A helical minibinder against Williamsoniiplasma NusB

A tyrosine stands out on one helix of the transcription antitermination protein NusB from Williamsoniiplasma, offering an aromatic face and a hydroxyl among leucines and charged side chains. This site is the target of a 64-residue, three-helix minibinder. All structures and binding effects here are computed, and experiments might show otherwise.

Target sequence: MKRNLNNKIEMLANFFYRALLLKLTPAKMKQEVLDEIQIASEETEIIEDANQIIDHYQEFKTILVGMLATNWKWERIPALIQALLIIGVYAIKMTDASKALVINEIVVLTKTLEPDFEFGFVNAILDKINKI

Starting binder: MSERQKERVRRLVEERSGGARAELRRQGQTEAEIEREIEAVTRFAEAQPEESQEQTIINILTVN

Modelled complex:
Amino acid sequence: MKRNLNNKIEMLANFFYRALLLKLTPAKMKQEVLDEIQIASEETEIIEDANQIIDHYQEFKTILVGMLATNWKWERIPALIQALLIIGVYAIKMTDASKALVINEIVVLTKTLEPDFEFGFVNAILDKINKI
Amino acid sequence: MSERQKERVRRLVEERSGGARAELRRQGQTEAEIEREIEAVTRFAEAQPEESQEQTIINILTVN
Repeated sequence: MKRNLNNKIEMLANFFYRALLLKLTPAKMKQEVLDEIQIASEETEIIEDANQIIDHYQEFKTILVGMLATNWKWERIPALIQALLIIGVYAIKMTDASKALVINEIVVLTKTLEPDFEFGFVNAILDKINKI
Repeated sequence: MSERQKERVRRLVEERSGGARAELRRQGQTEAEIEREIEAVTRFAEAQPEESQEQTIINILTVN
């Protein structure tokens, strides 16, 4: 099934929000993909995206943590924002999506879903990410 | 989204959040932090299409 960028980001956010809220291990995340808990088996493109994100999860988290100012801790970032940042790194580094479009969609979601969170922080971090 | 549907979402979150609350507490989160996370889940669910809201709540909050 073909999904536009916005839909893909939203579907991945649904999956990774739970994963990060409950602090699932990568192994547990992979099991939840296999069990079709949130992603139906016919969503083969989204499943591939999710598996790629899980496979690179620690790498992406390390990149993001390294960009935090010294007064920020990853654990203080809301779980939904953590998910959106991880998805953003994936989309920018490993897909053919436009970086500007990815950042815009993630900033829009931040404003909608975490209105008290500084969306400029999200924009600034993702702007530092380069394509592979 | 109507006020009736918002009330339904909030009620369902309260009904389904027990496992997630226990897990967040086990992780060392304070009660204030837990309430903020549950409120964020409520907002996330409210942003979904109405036909998806119940399943979204269940999917996020169910601890296996």

The binder's second helix lies across target Y17, its first meets target L21, L22 and K23, and its third approaches target R18. Every change is in the binder, and each variant is built on the running best, initially the starting design.

The first variant combines Q27E, F44L and N64I. Q27 hydrogen-bonds to the backbone of target L22 and rests on K23, F44 lies against target N14, Y17, L80 and L113, and terminal N64 only grazes the surface. The predicted effect on binding is severely detrimental. No reliable complex emerges, and the blame cannot be divided among the changes.

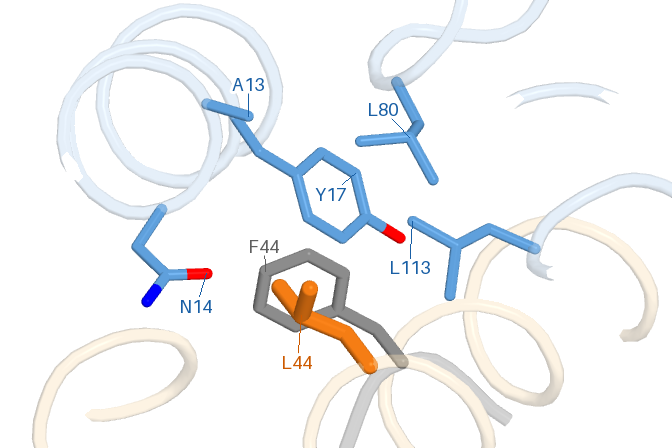
F44L beside target N14, Y17, L80 and L113, with the old side chain gray, the new one orange and the target blue. Throughout, dashed lines are the polar contacts of just the one model drawn; the text goes by what most predictions agree on, which may be fewer bonds.

Next come E46Q, at a position without lasting target contact, and T62S, where the backbone hydrogen-bonds to target R18. Introduced into this binder, the pair is predicted to be neutral. S62 keeps the bond, which needs no threonine methyl, and binder E37 gains one to the backbone of target A79. Neither change is kept.

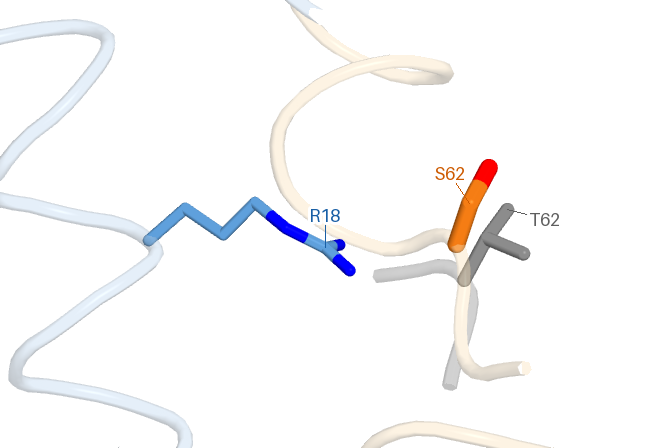
T62S beside target R18.

T62S returns at the R18 contact, now with Q5R, which replaces a first-helix glutamine that has no regular partner. The model makes this a looser binder than the running best. The R18 bond persists and R5 finds no partner either. Suspicion falls on Q5R, but the contacts do not explain the loss.

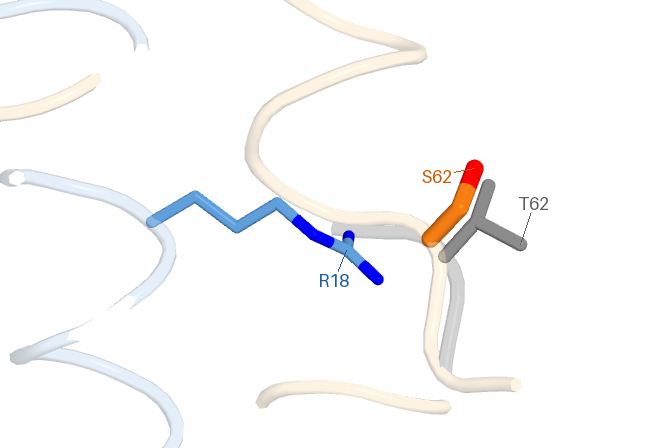
T62S, from the variant with Q5R, beside target R18.

Another variant joins T62S to Q29L and A40G. Loop residue Q29 makes no consistent contact, while A40 brushes target Y17 and E114. With these changes, the target is expected to be held more tightly. L29 grazes target K23, S62 still bonds to R18, and the G40 backbone gains a hydrogen bond to Y17. Removing a methyl may let the helix approach the tyrosine, though A40G is not tested alone. All three changes enter the running best.

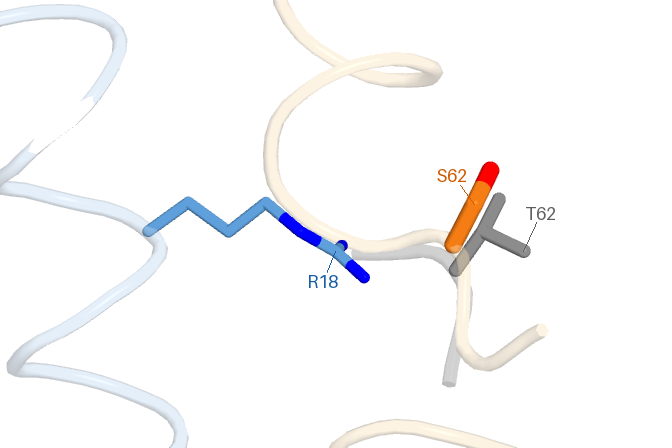
T62S, from the variant with Q29L and A40G, beside target R18.

F44L now appears alone, replacing the ring set among target N14, Y17, L80 and L113. Its computed effect on binding is detrimental. Leucine no longer reaches L80, binder G40 and I60 lose their contacts with Y17, and binder E37, though newly bonded to Y17, comes near the like charge of target E114. The larger, flat ring probably fills this hollow better and keeps its neighbors in register, so F44 stays.

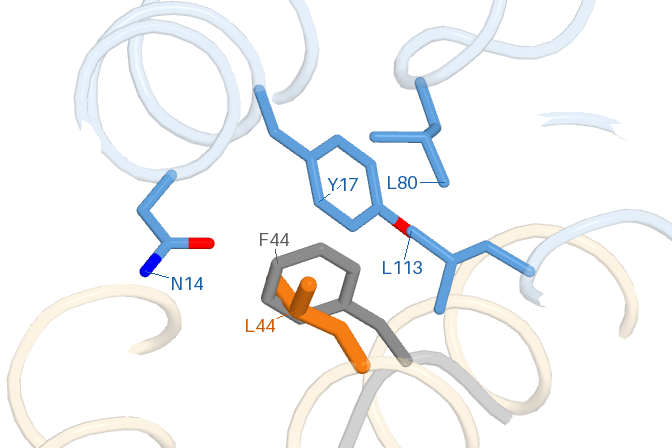
F44L among target N14, Y17, L80 and L113.

R43L, F44H and A47L alter the same stretch. R43 forms a salt bridge with target E114 and leans on P115, F44 fills the hollow, and A47 skims target L113. Together they are a major predicted setback, leaving no dependable binding geometry. The lost charge pair, a polar ring among leucines and added bulk could each contribute.

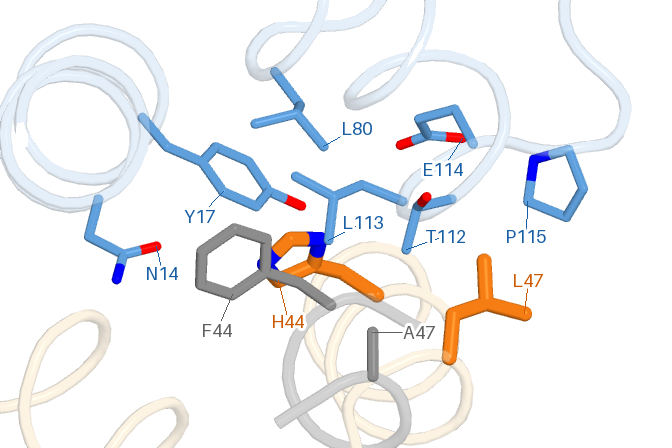
F44H and A47L near target Y17, L80, L113 and E114.

The next variant carries A20V, V41A and V63L. A20 lightly touches target L22, V41 meets target Y17 through both packing and a backbone hydrogen bond, and V63 has no stable contact in this design. Binding is predicted to be far looser than for the running best, and no convincing complex forms. Trimming the valine may uncover the tyrosine, but the other changes cannot be excluded.

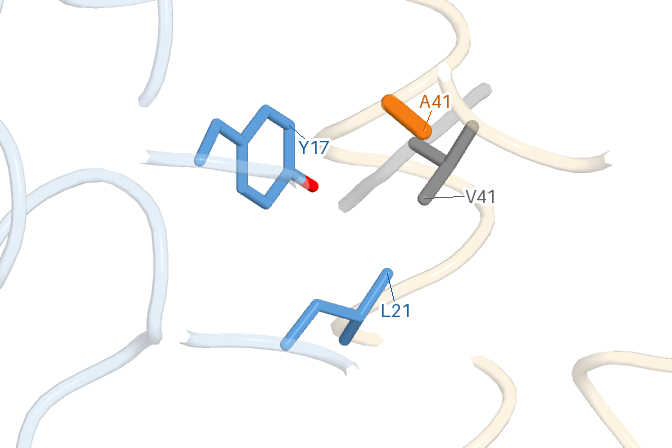
V41A beside target Y17 and L21.

Q27R, S62A and V63Q replace the glutamine at target L22 and K23, the serine at target R18 and the unengaged valine. Should they be adopted, the target is expected to be held about equally tightly. R27 bonds to the backbone of target L20 and L21 while still resting on K23, and Q63 brushes L22. A62 retains the R18 bond, as suits a main-chain contact. The running best stands.

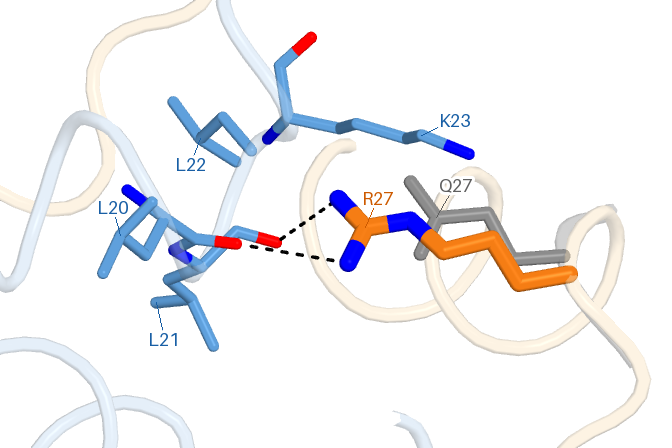
Q27R near target L20, L21, L22 and K23, with the old binder laid onto the new pose.

E23Q and R36Y change residues at the fringe, E23 glancing off target L22 and R36 off target E75 and R76. The modelled effect on binding is unfavorable. Q23 bonds to the L22 backbone and Y36 settles on target P78, but binder N59 and I60 lose their packing against target Q38 and R18, respectively. Gains at one edge may come at the expense of the third helix.

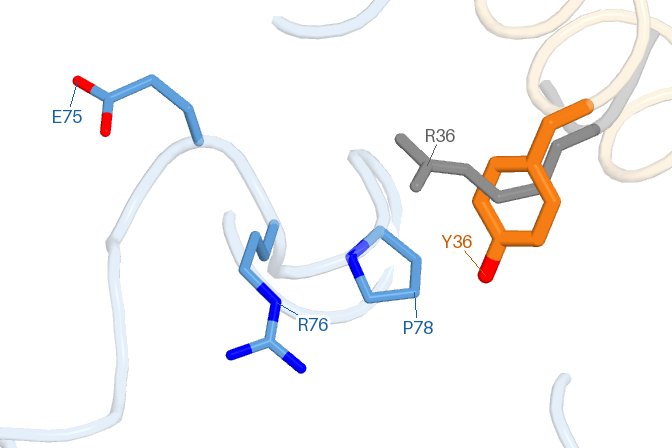
R36Y beside target E75, R76 and P78.

R43M removes the arginine paired with target E114, and the accompanying L61V shortens a leucine that skims target R18 and L21. In this binder, they are a large predicted setback. M43 still lies on target P115 but cannot form the salt bridge, and V61 only grazes R18. The lost charge pair is the likelier cause, though it is not isolated.

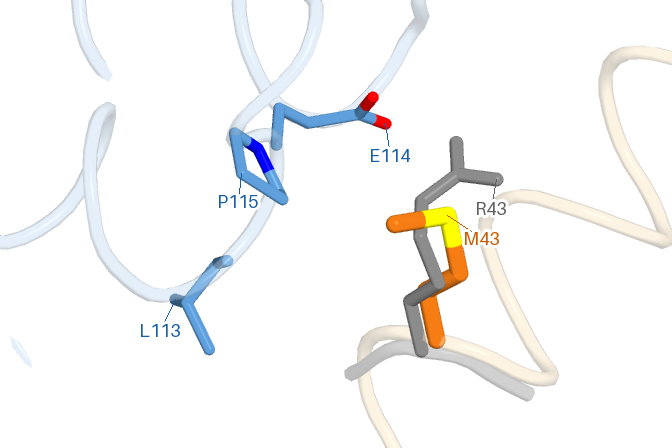
R43M beside target L113, E114 and P115.

I60N comes with L61Y. I60 presses on target Y17 and R18 and bonds to R18 through its backbone, whereas L61 is peripheral. The calculation points to a far looser binder than the running best, with no trustworthy placement. Asparagine may be too polar to cover the ring and the arginine's aliphatic stem, or tyrosine too bulky next door.

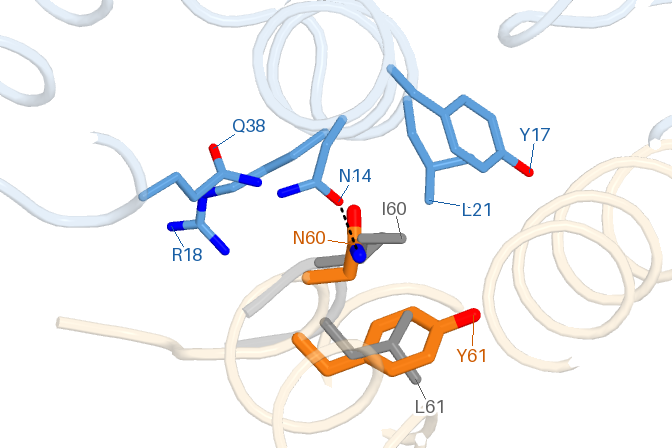
I60N and L61Y near target Y17, R18, L21 and Q38.

A20G and L29R replace residues in slight contact with target L22 and K23, respectively. With both in place, the predicted hold on the target is about the same. G20 still brushes L22, R29 has no lasting contact, and binder E23 comes to rest on L22. These edge positions seem tolerant, and neither change is kept.

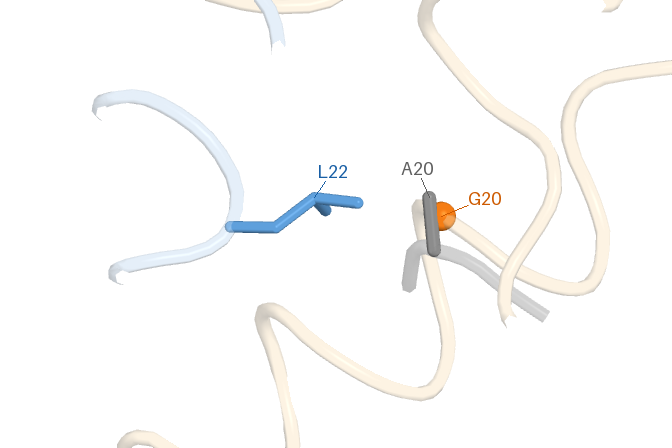
A20G near target L22.

S17Q alone replaces a serine in the binder's first helix that has no persistent target contact. The predicted effect on binding is favorable. Q17 has none either, so the interface offers no explanation, although glutamine suits a helix better than serine and may steady the fold. The change is carried forward.

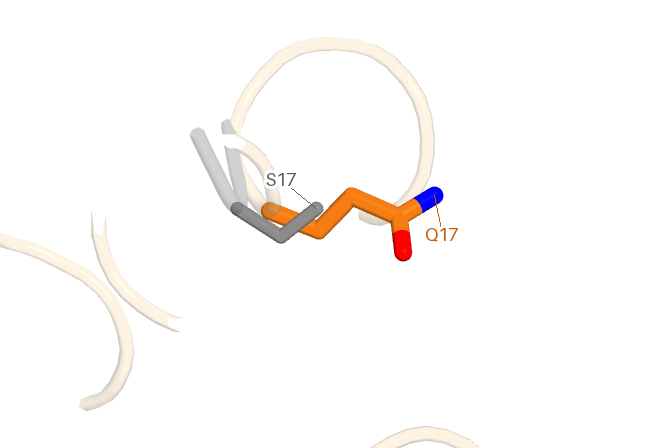
S17Q, with no target residue close enough to be drawn.

R43F and I60E act on separate helices. R43 pairs with target E114, bonds to the backbone of L113 and leans on P115, while I60 covers target Y17 and R18. Introduced together, they are a severe setback in the model, which finds no credible complex. Phenylalanine cannot supply arginine's polar bonds, and glutamate puts charge against an aromatic face; either could be responsible.

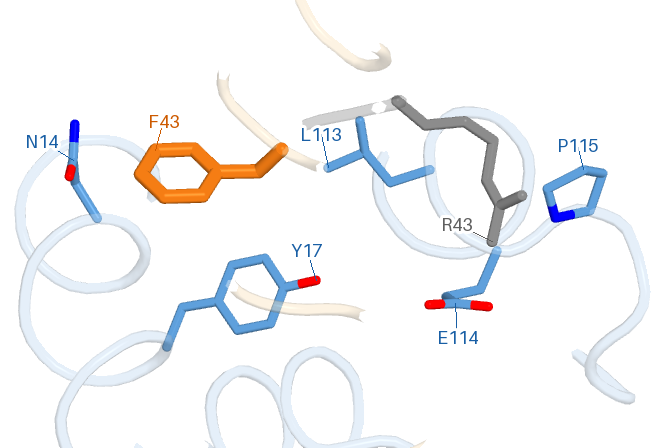
R43F near target L113, E114 and P115, with the variant laid onto the earlier design's pose.

Q27M alone replaces the amide that bonds to the backbone of target L22 beside K23. The variant is predicted to bind more loosely than the running best. M27 lies against both residues but makes no hydrogen bond, suggesting that a purely nonpolar side chain suits this partly polar edge poorly.

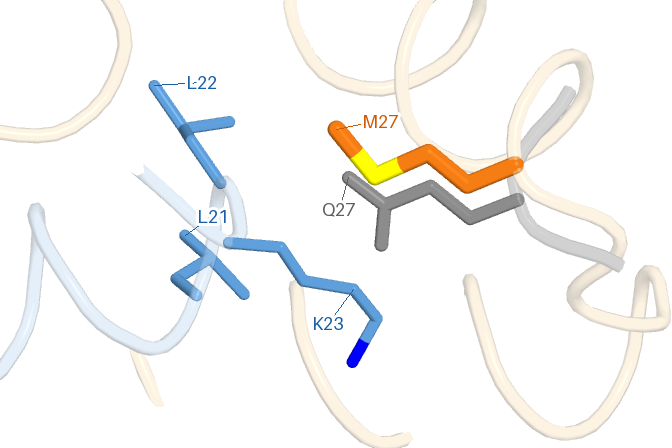
Q27M beside target L21, L22 and K23.

Q27H replaces the same glutamine, and E33M removes a glutamate that forms a salt bridge with target R76. With these changes, the target is expected to be held more tightly. H27 rests on K23 without the L22 bond, M33 merely grazes target E75, and binder F44 and N59 lose contacts with target A13 and I37, respectively. The contacts do not explain the gain, and neither change can claim it alone, but the L22 bond is evidently dispensable. Both are kept.

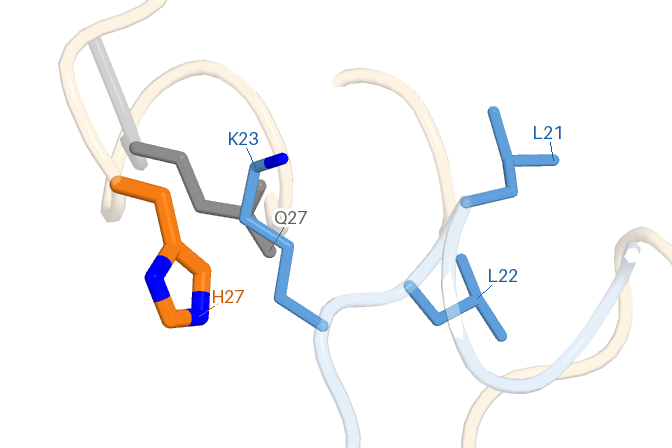
Q27H beside target L21, L22 and K23.

This variant is the best overall, carrying S17Q, Q27H, Q29L, E33M, A40G and T62S. It has a confidently modelled interface and is predicted to bind far better than the start.

Final binder: MSERQKERVRRLVEERQGGARAELRRHGLTEAMIEREIEGVTRFAEAQPEESQEQTIINILSVN

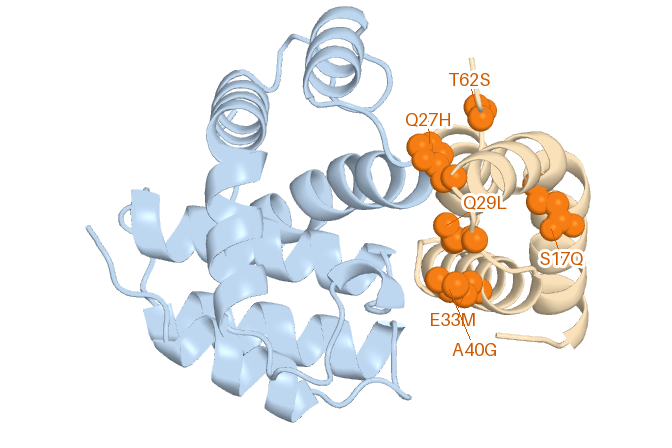
The final complex, with the target pale blue, the binder pale orange and the side chains that differ from the start as orange spheres.

The predictions favor a binder that closes around target Y17. The clearest preference is for phenylalanine over leucine at binder position 44, where the ring reaches target L80 and L113. Combined changes also suggest keeping hydrophobic V41 and I60 against the tyrosine, a minimal residue at 40 for backbone approach, and positively charged R43 opposite target E114. Target R18 is held through the backbone of binder positions 59, 60 and 62, and 62 accepts threonine, serine or alanine. At the other edge, binder L24 and E37 cover target L21, and position 27 accommodates glutamine, arginine or histidine beside target K23. The predictions argue against methionine at 27, smaller side chains at 41 or 44, polar ones at 44 or 60, nonpolar ones at 43, and peripheral contacts gained at the expense of the core.